Scientist: The target is large ribosomal subunit protein uL24, from Bacteria candidate phyla: MIKKGDKVKMLSGKDRGKTGKVSSVLSKADRTRVIVEGLNKVKKHQRPRKQGQKGQIIEVERAVDVSCVQLICPHCGKSTRIGHKIEGKVKARICKKCRAEIV

The starting nanobody, numbered sequentially along its chain, is: QVQLQESGGGLVQPGGSLRLSCAASGTGAFSYGVGWYRQAPGKERELVASIVYSGSTKYAESVEGRFTISRDNVKNTLYLQMNSLKPEDTAMYYCRDFWYDSWGQGTQVTVSS

Colleague: All the structures and binding effects here are computed predictions, not measurements.

Scientist: Is the nanobody's Trp99Asp variant predicted to be a stronger binder than the starting design, our first reference?

Colleague: No, it's predicted to be far weaker. In CDR3, Trp99 lies against the target's Lys7 and Lys21, and its backbone hydrogen-bonds to Lys7. With aspartate, no reliable binding pose emerges. A negative charge might seem suited to lysines, but their long hydrocarbon stems probably favor a broad ring.

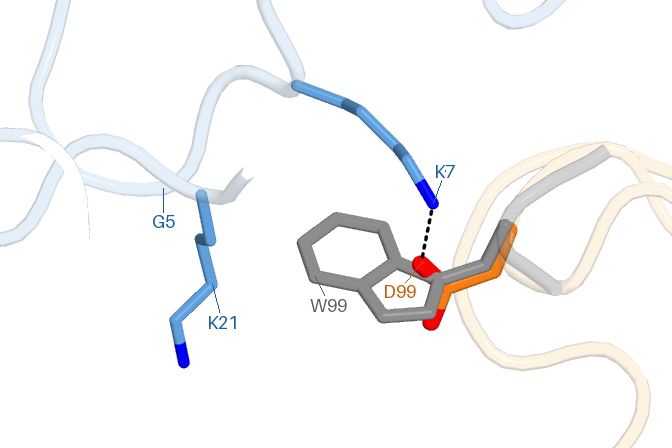
Trp99Asp near target Gly5, Lys7 and Lys21, with the old side chain gray, the new one orange and target residues blue. Only one of the repeated predictions is pictured each time, with dashes for its possible hydrogen bonds; the text counts only contacts that most of the models share.

Scientist: If Lys58Gln were the only difference from the reference, would predicted binding remain the same?

Colleague: Yes, about the same. This CDR2 residue trades contact with the target's Cys98 for contact with Ala100, so its positive charge appears dispensable. The reference stays.

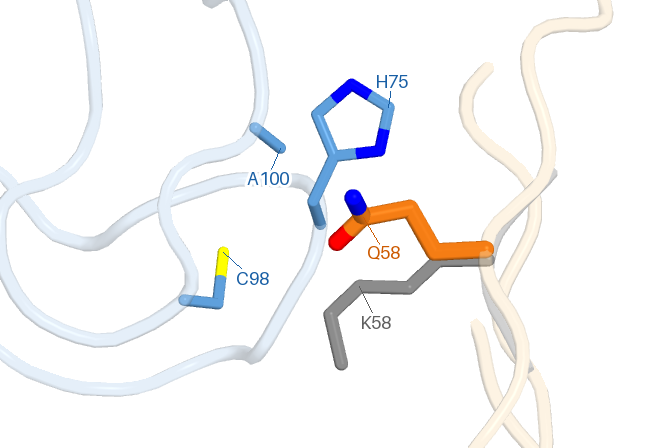
Lys58Gln near target His75, Cys98 and Ala100.

Scientist: Up, down or flat: how do Tyr32Gln and Lys58Arg together affect predicted binding?

Colleague: Down sharply, with no dependable pose. Tyr32, in CDR1, rests against the target's Lys7 and Pro74 and hydrogen-bonds to the backbone of Lys7 and Ile72. Losing that ring is a plausible cause, but arginine also replaces the lysine touching target Cys98, and the effects can't be separated.

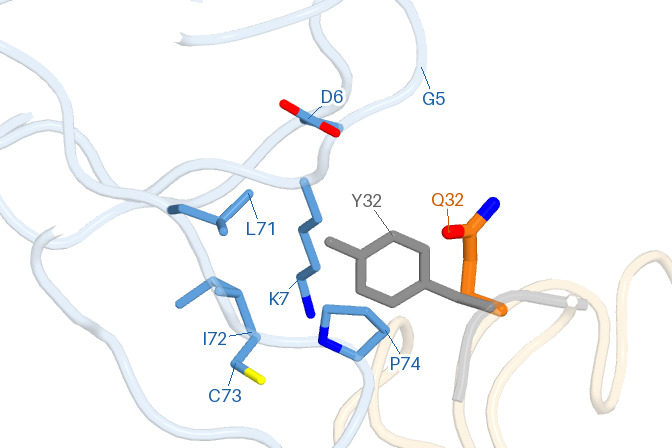
Tyr32Gln, with the variant laid onto the reference pose, near target Lys7, Ile72 and Pro74.

Scientist: Would you expect Tyr32Trp with Arg96Lys to bind less well than the reference?

Colleague: No, comparable binding is expected, so neither is kept. Trp32 retains the hydrogen bond to the target's Ile72 backbone, loses the one to Lys7, and touches Asp6, Lys7, Leu71 and Pro74. In CDR3, Arg96 only grazes target Cys76 and Gly77, and lysine makes no lasting contact. The binder's Asp101 gains a salt bridge to Lys7. Another aromatic hydrogen-bond donor seems acceptable at 32, at least in this pairing.

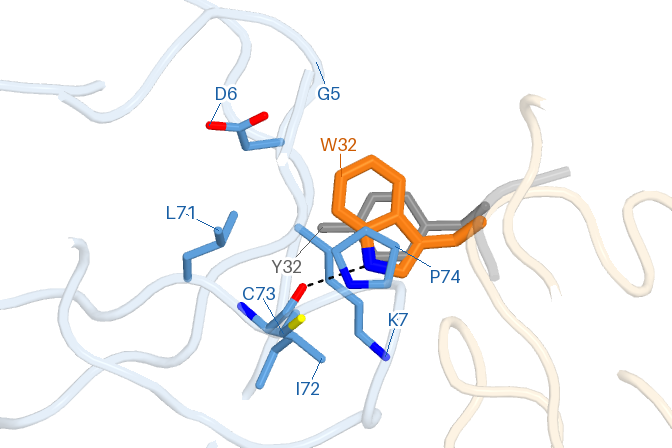
Tyr32Trp near target Asp6, Lys7, Leu71, Ile72 and Pro74.

Scientist: Does Phe98Tyr give the binder better predicted affinity?

Colleague: No, about equal. Both CDR3 rings cover the target's loop from Pro74 to Gly77, and both residues hydrogen-bond to Lys7 through their backbone. Tyrosine adds a bond to the His75 backbone, and the binder's Ser50 gains one to His75. Such bonds may only repay the cost of displacing water. Phenylalanine stays.

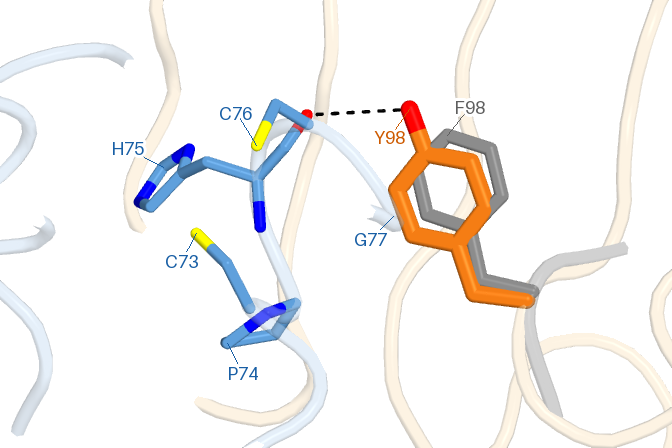
Phe98Tyr near target Pro74, His75, Cys76 and Gly77.

Scientist: Does the Val52Glu variant bind more tightly in the model?

Colleague: No, predicted binding is essentially unchanged, so it isn't adopted. Like valine, glutamate at this CDR2 position touches the target's Pro74 and His75, and the binder's Ser50 again gains a hydrogen bond to His75. Glutamate's carbon stem may stand in for valine, while its charge finds no salt bridge.

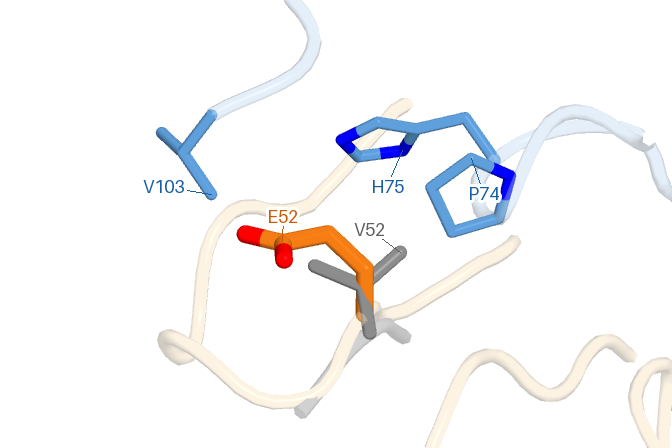
Val52Glu near target Pro74, His75 and Val103.

Scientist: Is Phe98Ile predicted to be a stronger binder?

Colleague: Yes, it's predicted to be stronger, and it becomes the reference. Isoleucine keeps contact with the target's Pro74 and Gly77 but gives up His75, Cys76 and the backbone bond to Lys7. Meanwhile, the binder's Arg96 hydrogen-bonds to the Cys76 backbone, Ser54 reaches target Val103, and Ser50 bonds to His75 itself instead of its backbone. The smaller side chain may let its neighbors settle more closely around the loop.

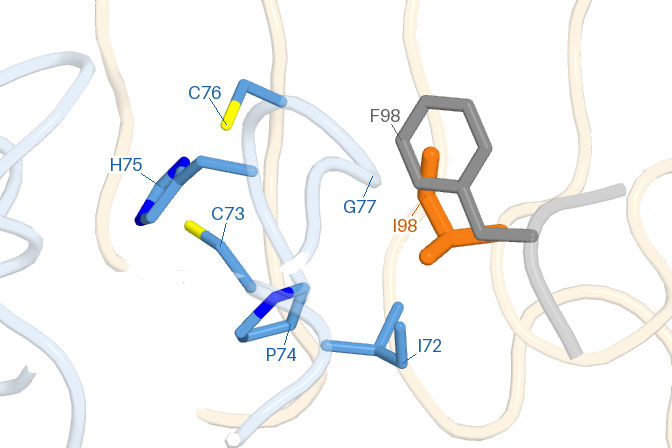
Phe98Ile near target Pro74, His75, Cys76 and Gly77.

Scientist: If Ser50Gln and Arg96Met were the only differences from this reference, would predicted binding hold steady?

Colleague: No, it would fall steeply, leaving no credible pose. Ser50, in CDR2, hydrogen-bonds to the target's His75, and Arg96 to the Cys76 backbone. Glutamine may be too long for the first role and methionine's side chain cannot fill the second, but either could be responsible.

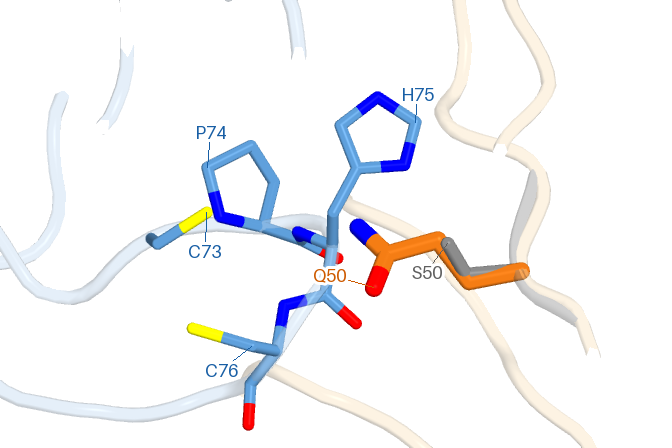
Ser50Gln, with the variant laid onto the reference pose, near target Pro74, His75 and Cys76.

Scientist: Up, down or flat for Ser50Leu alone?

Colleague: Far down in the prediction, and the complex has no well-defined arrangement. Serine nestles against the target's His75 and hydrogen-bonds to it. Leucine removes the hydroxyl and adds bulk, and either change could disrupt that fit.

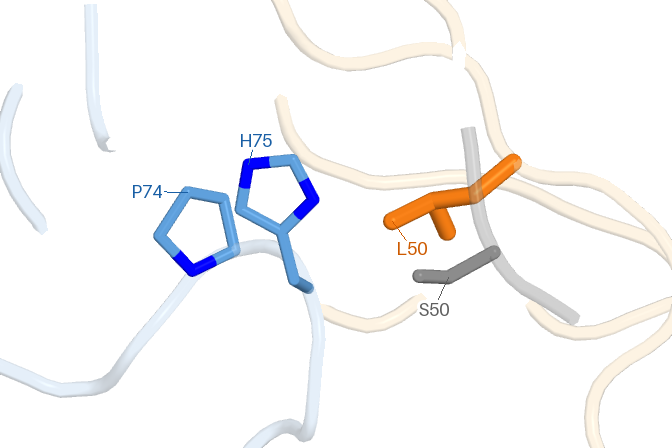
Ser50Leu near target Pro74 and His75.

Scientist: Is Tyr32Phe with Ser50Met predicted to bind less well than the reference?

Colleague: Yes, much weaker binding is predicted, without a trustworthy pose. Phenylalanine keeps the ring that meets the target's Asp6, Lys7 and Pro74, but lacks a hydroxyl for the backbone of Lys7 and Ile72. Methionine removes the hydroxyl that meets His75. Since changing Ser50 alone can be this damaging, we can't single out phenylalanine.

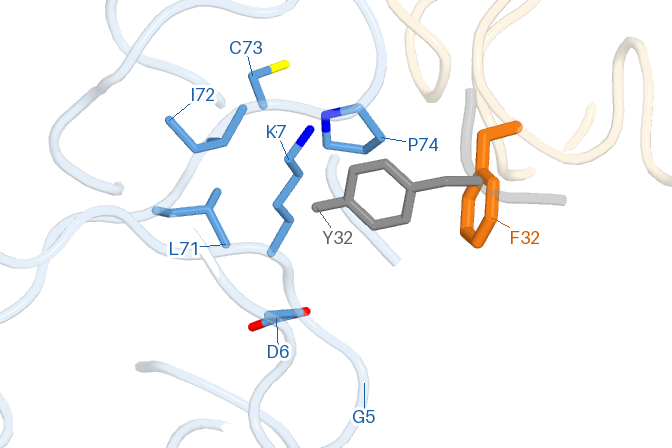
Tyr32Phe near target Asp6, Lys7, Ile72 and Pro74.

Scientist: Do Tyr32Leu and Gly33Leu together improve the computed affinity?

Colleague: No, it is far poorer, and the model finds no convincing placement. Leucine at 32 can't reproduce tyrosine's side-chain hydrogen bonds to the target's backbone. At 33, also in CDR1, it puts a branched side chain where glycine just brushes target Pro74. Lost bonds, crowding or both could explain it.

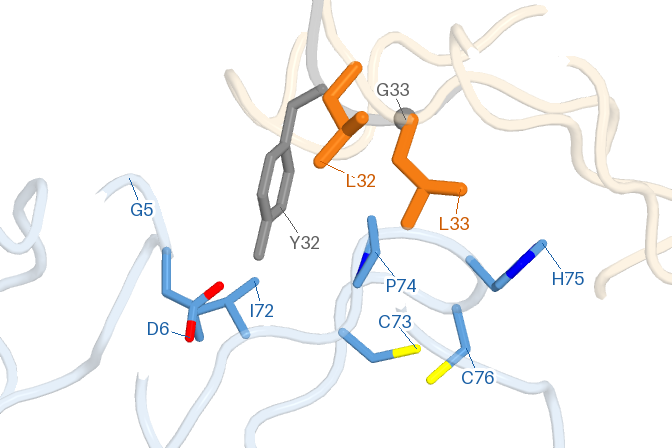
Tyr32Leu and Gly33Leu, with the variant laid onto the reference pose, near target Asp6, Ile72 and Pro74.

Scientist: Is Gly28Ile with Lys58His predicted to bind more tightly?

Colleague: Yes, tighter binding is predicted, and both mutations enter the reference. Position 28, in CDR1, has no persistent target contact before or after. His58 does what Lys58 does in the outgoing reference, touching the target's His75 and Ala100 and hydrogen-bonding to the Cys98 backbone. The binder's Tyr53 gains a bond to the target's Val103 backbone. The mutated residues' contacts don't explain the gain, and neither can take sole credit.

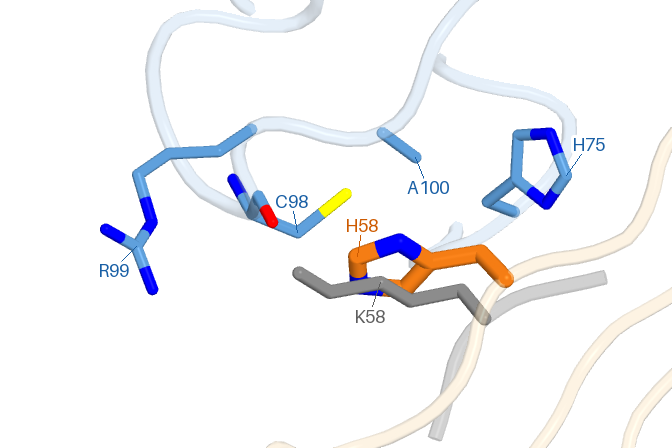
Lys58His near target His75, Cys98 and Ala100.

Scientist: Is the Tyr32Asn variant a stronger binder in the model?

Colleague: No, it's modelled as much weaker, with no settled pose. Asparagine can form hydrogen bonds, but is probably too short to reach the backbone of the target's Lys7 and Ile72 while covering Asp6 and Pro74. Polarity alone doesn't seem to replace tyrosine.

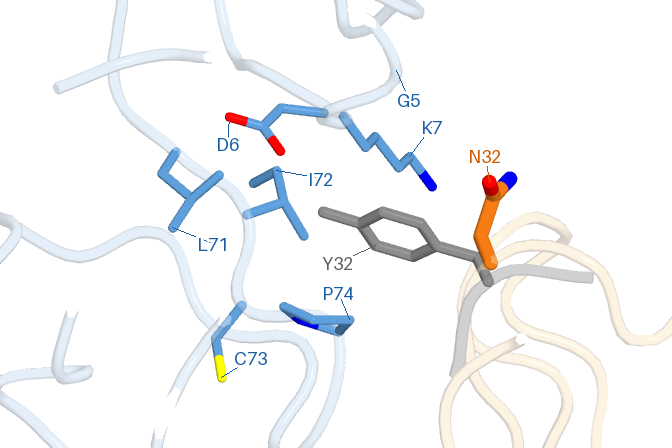
Tyr32Asn near target Asp6, Lys7, Ile72 and Pro74.

Scientist: If Val52Ile were the only change, would predicted binding remain the same?

Colleague: No, it would increase, making this the reference. Isoleucine keeps valine's contacts with the target's Pro74 and His75 and also reaches Ile102. The binder's Tyr53 trades its bond to the Val103 backbone for contact with Pro74. The extra carbon probably extends a nonpolar patch, which glutamate's charged tip would not do.

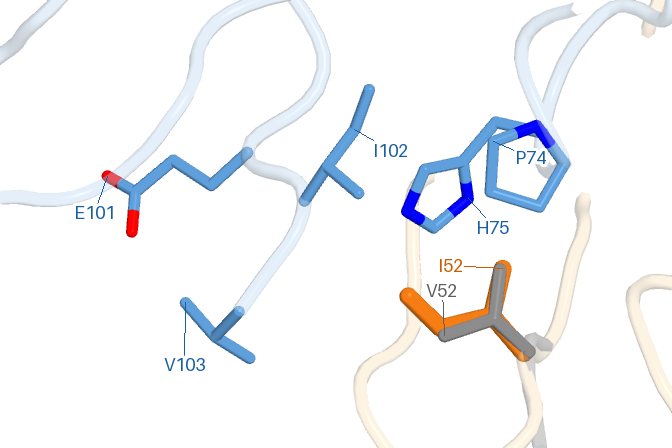
Val52Ile near target Pro74, His75 and Ile102.

Scientist: Up, down or flat: what is predicted for Gly33Tyr?

Colleague: Down, by a lot, and no pose stands out. Glycine only skims the target's Pro74, but a light contact needn't mean spare room. A ring here probably collides with the target's loop or distorts CDR1.

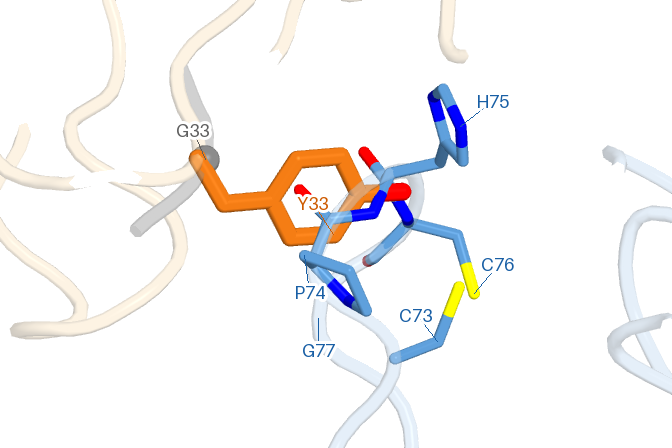
Gly33Tyr, with the variant laid onto the reference pose, near target Pro74, His75 and Cys76.

Scientist: Would you expect Trp99Glu to bind less well than the reference?

Colleague: Yes, weaker binding is predicted. Glutamate keeps the backbone hydrogen bond to the target's Lys7 and forms a salt bridge with Lys21, but loses tryptophan's close fit against both lysines. An exposed charge pair apparently doesn't make up for the ring. The drop is milder than with aspartate, perhaps through longer reach, though the reference also differs.

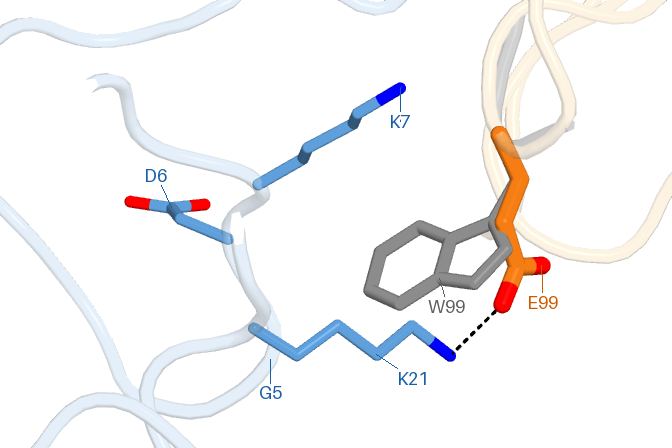
Trp99Glu near target Lys7 and Lys21.

Scientist: Does Ser50Ala give better predicted affinity?

Colleague: No, far poorer. Alanine still touches the target's His75 but cannot hydrogen-bond to it. The binder's Ile52 also loses target Ile102, although Tyr53 regains its bond to the Val103 backbone. Since alanine adds no bulk, the missing hydroxyl looks like the problem, which fits the leucine result too.

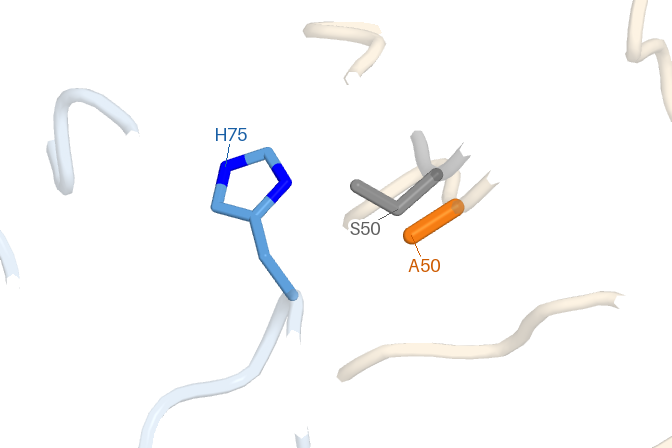
Ser50Ala near target His75.

Scientist: Does Ser50Val with Trp99Tyr bind more tightly, as modelled?

Colleague: No, predicted binding is far weaker, and the pose becomes uncertain. Valine can't make serine's hydrogen bond to the target's His75, and tyrosine offers Lys7 and Lys21 a smaller ring. The serine's loss could suffice, so tyrosine's own effect remains open.

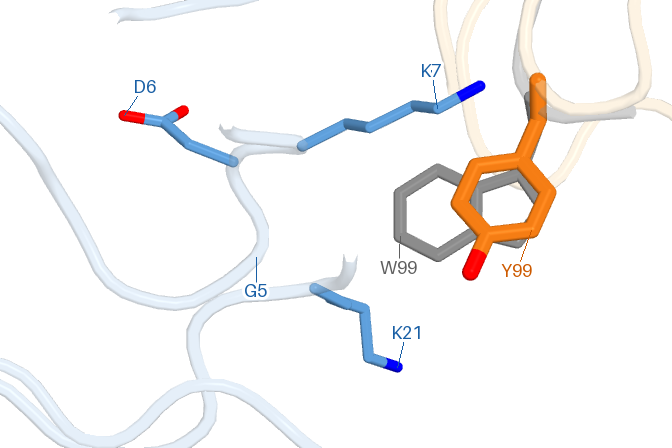
Trp99Tyr near target Lys7 and Lys21.

Scientist: Which design comes out best overall?

Colleague: The one carrying Gly28Ile, Val52Ile, Lys58His and Phe98Ile, predicted to bind far better than the start, with a confidently modelled interface: QVQLQESGGGLVQPGGSLRLSCAASGTIAFSYGVGWYRQAPGKERELVASIIYSGSTHYAESVEGRFTISRDNVKNTLYLQMNSLKPEDTAMYYCRDIWYDSWGQGTQVTVSS

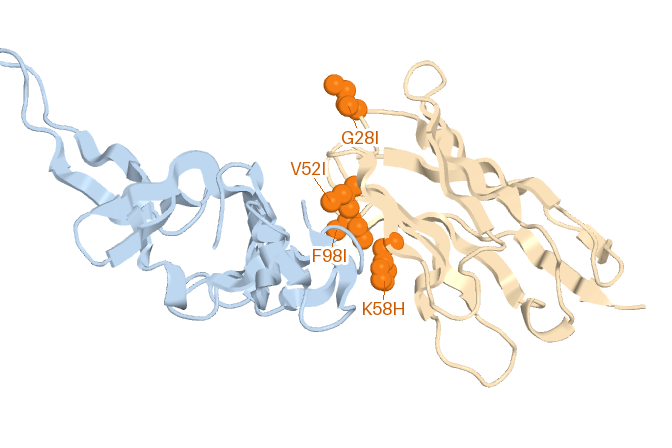
The final complex, with the target pale blue, the binder pale orange and side chains that differ from the start as orange spheres.

Scientist: So what does this target want from a binder?

Colleague: The predictions favor a close fit around the target's Pro74 to Gly77 loop, with a second foothold at Lys7 and Lys21. On the binder, they favor a small hydroxyl-bearing residue at 50 for His75, an aromatic hydrogen-bond donor at 32 for the Ile72 backbone, and tryptophan at 99 against the lysines. Isoleucine suits both 52, where it reaches target Ile102, and 98, beside Pro74 and Gly77. The binder's Tyr37 and Arg96 hydrogen-bond to the Cys76 backbone in the final model, with Leu47 resting against that cysteine. Position 58 looks more tolerant, with histidine favored in combination with Ile28.

The predictions argue against bulk at 33, short or nonaromatic residues at 32, losing the hydroxyl at 50, and swapping the ring at 99 for an acid, even one that forms a salt bridge.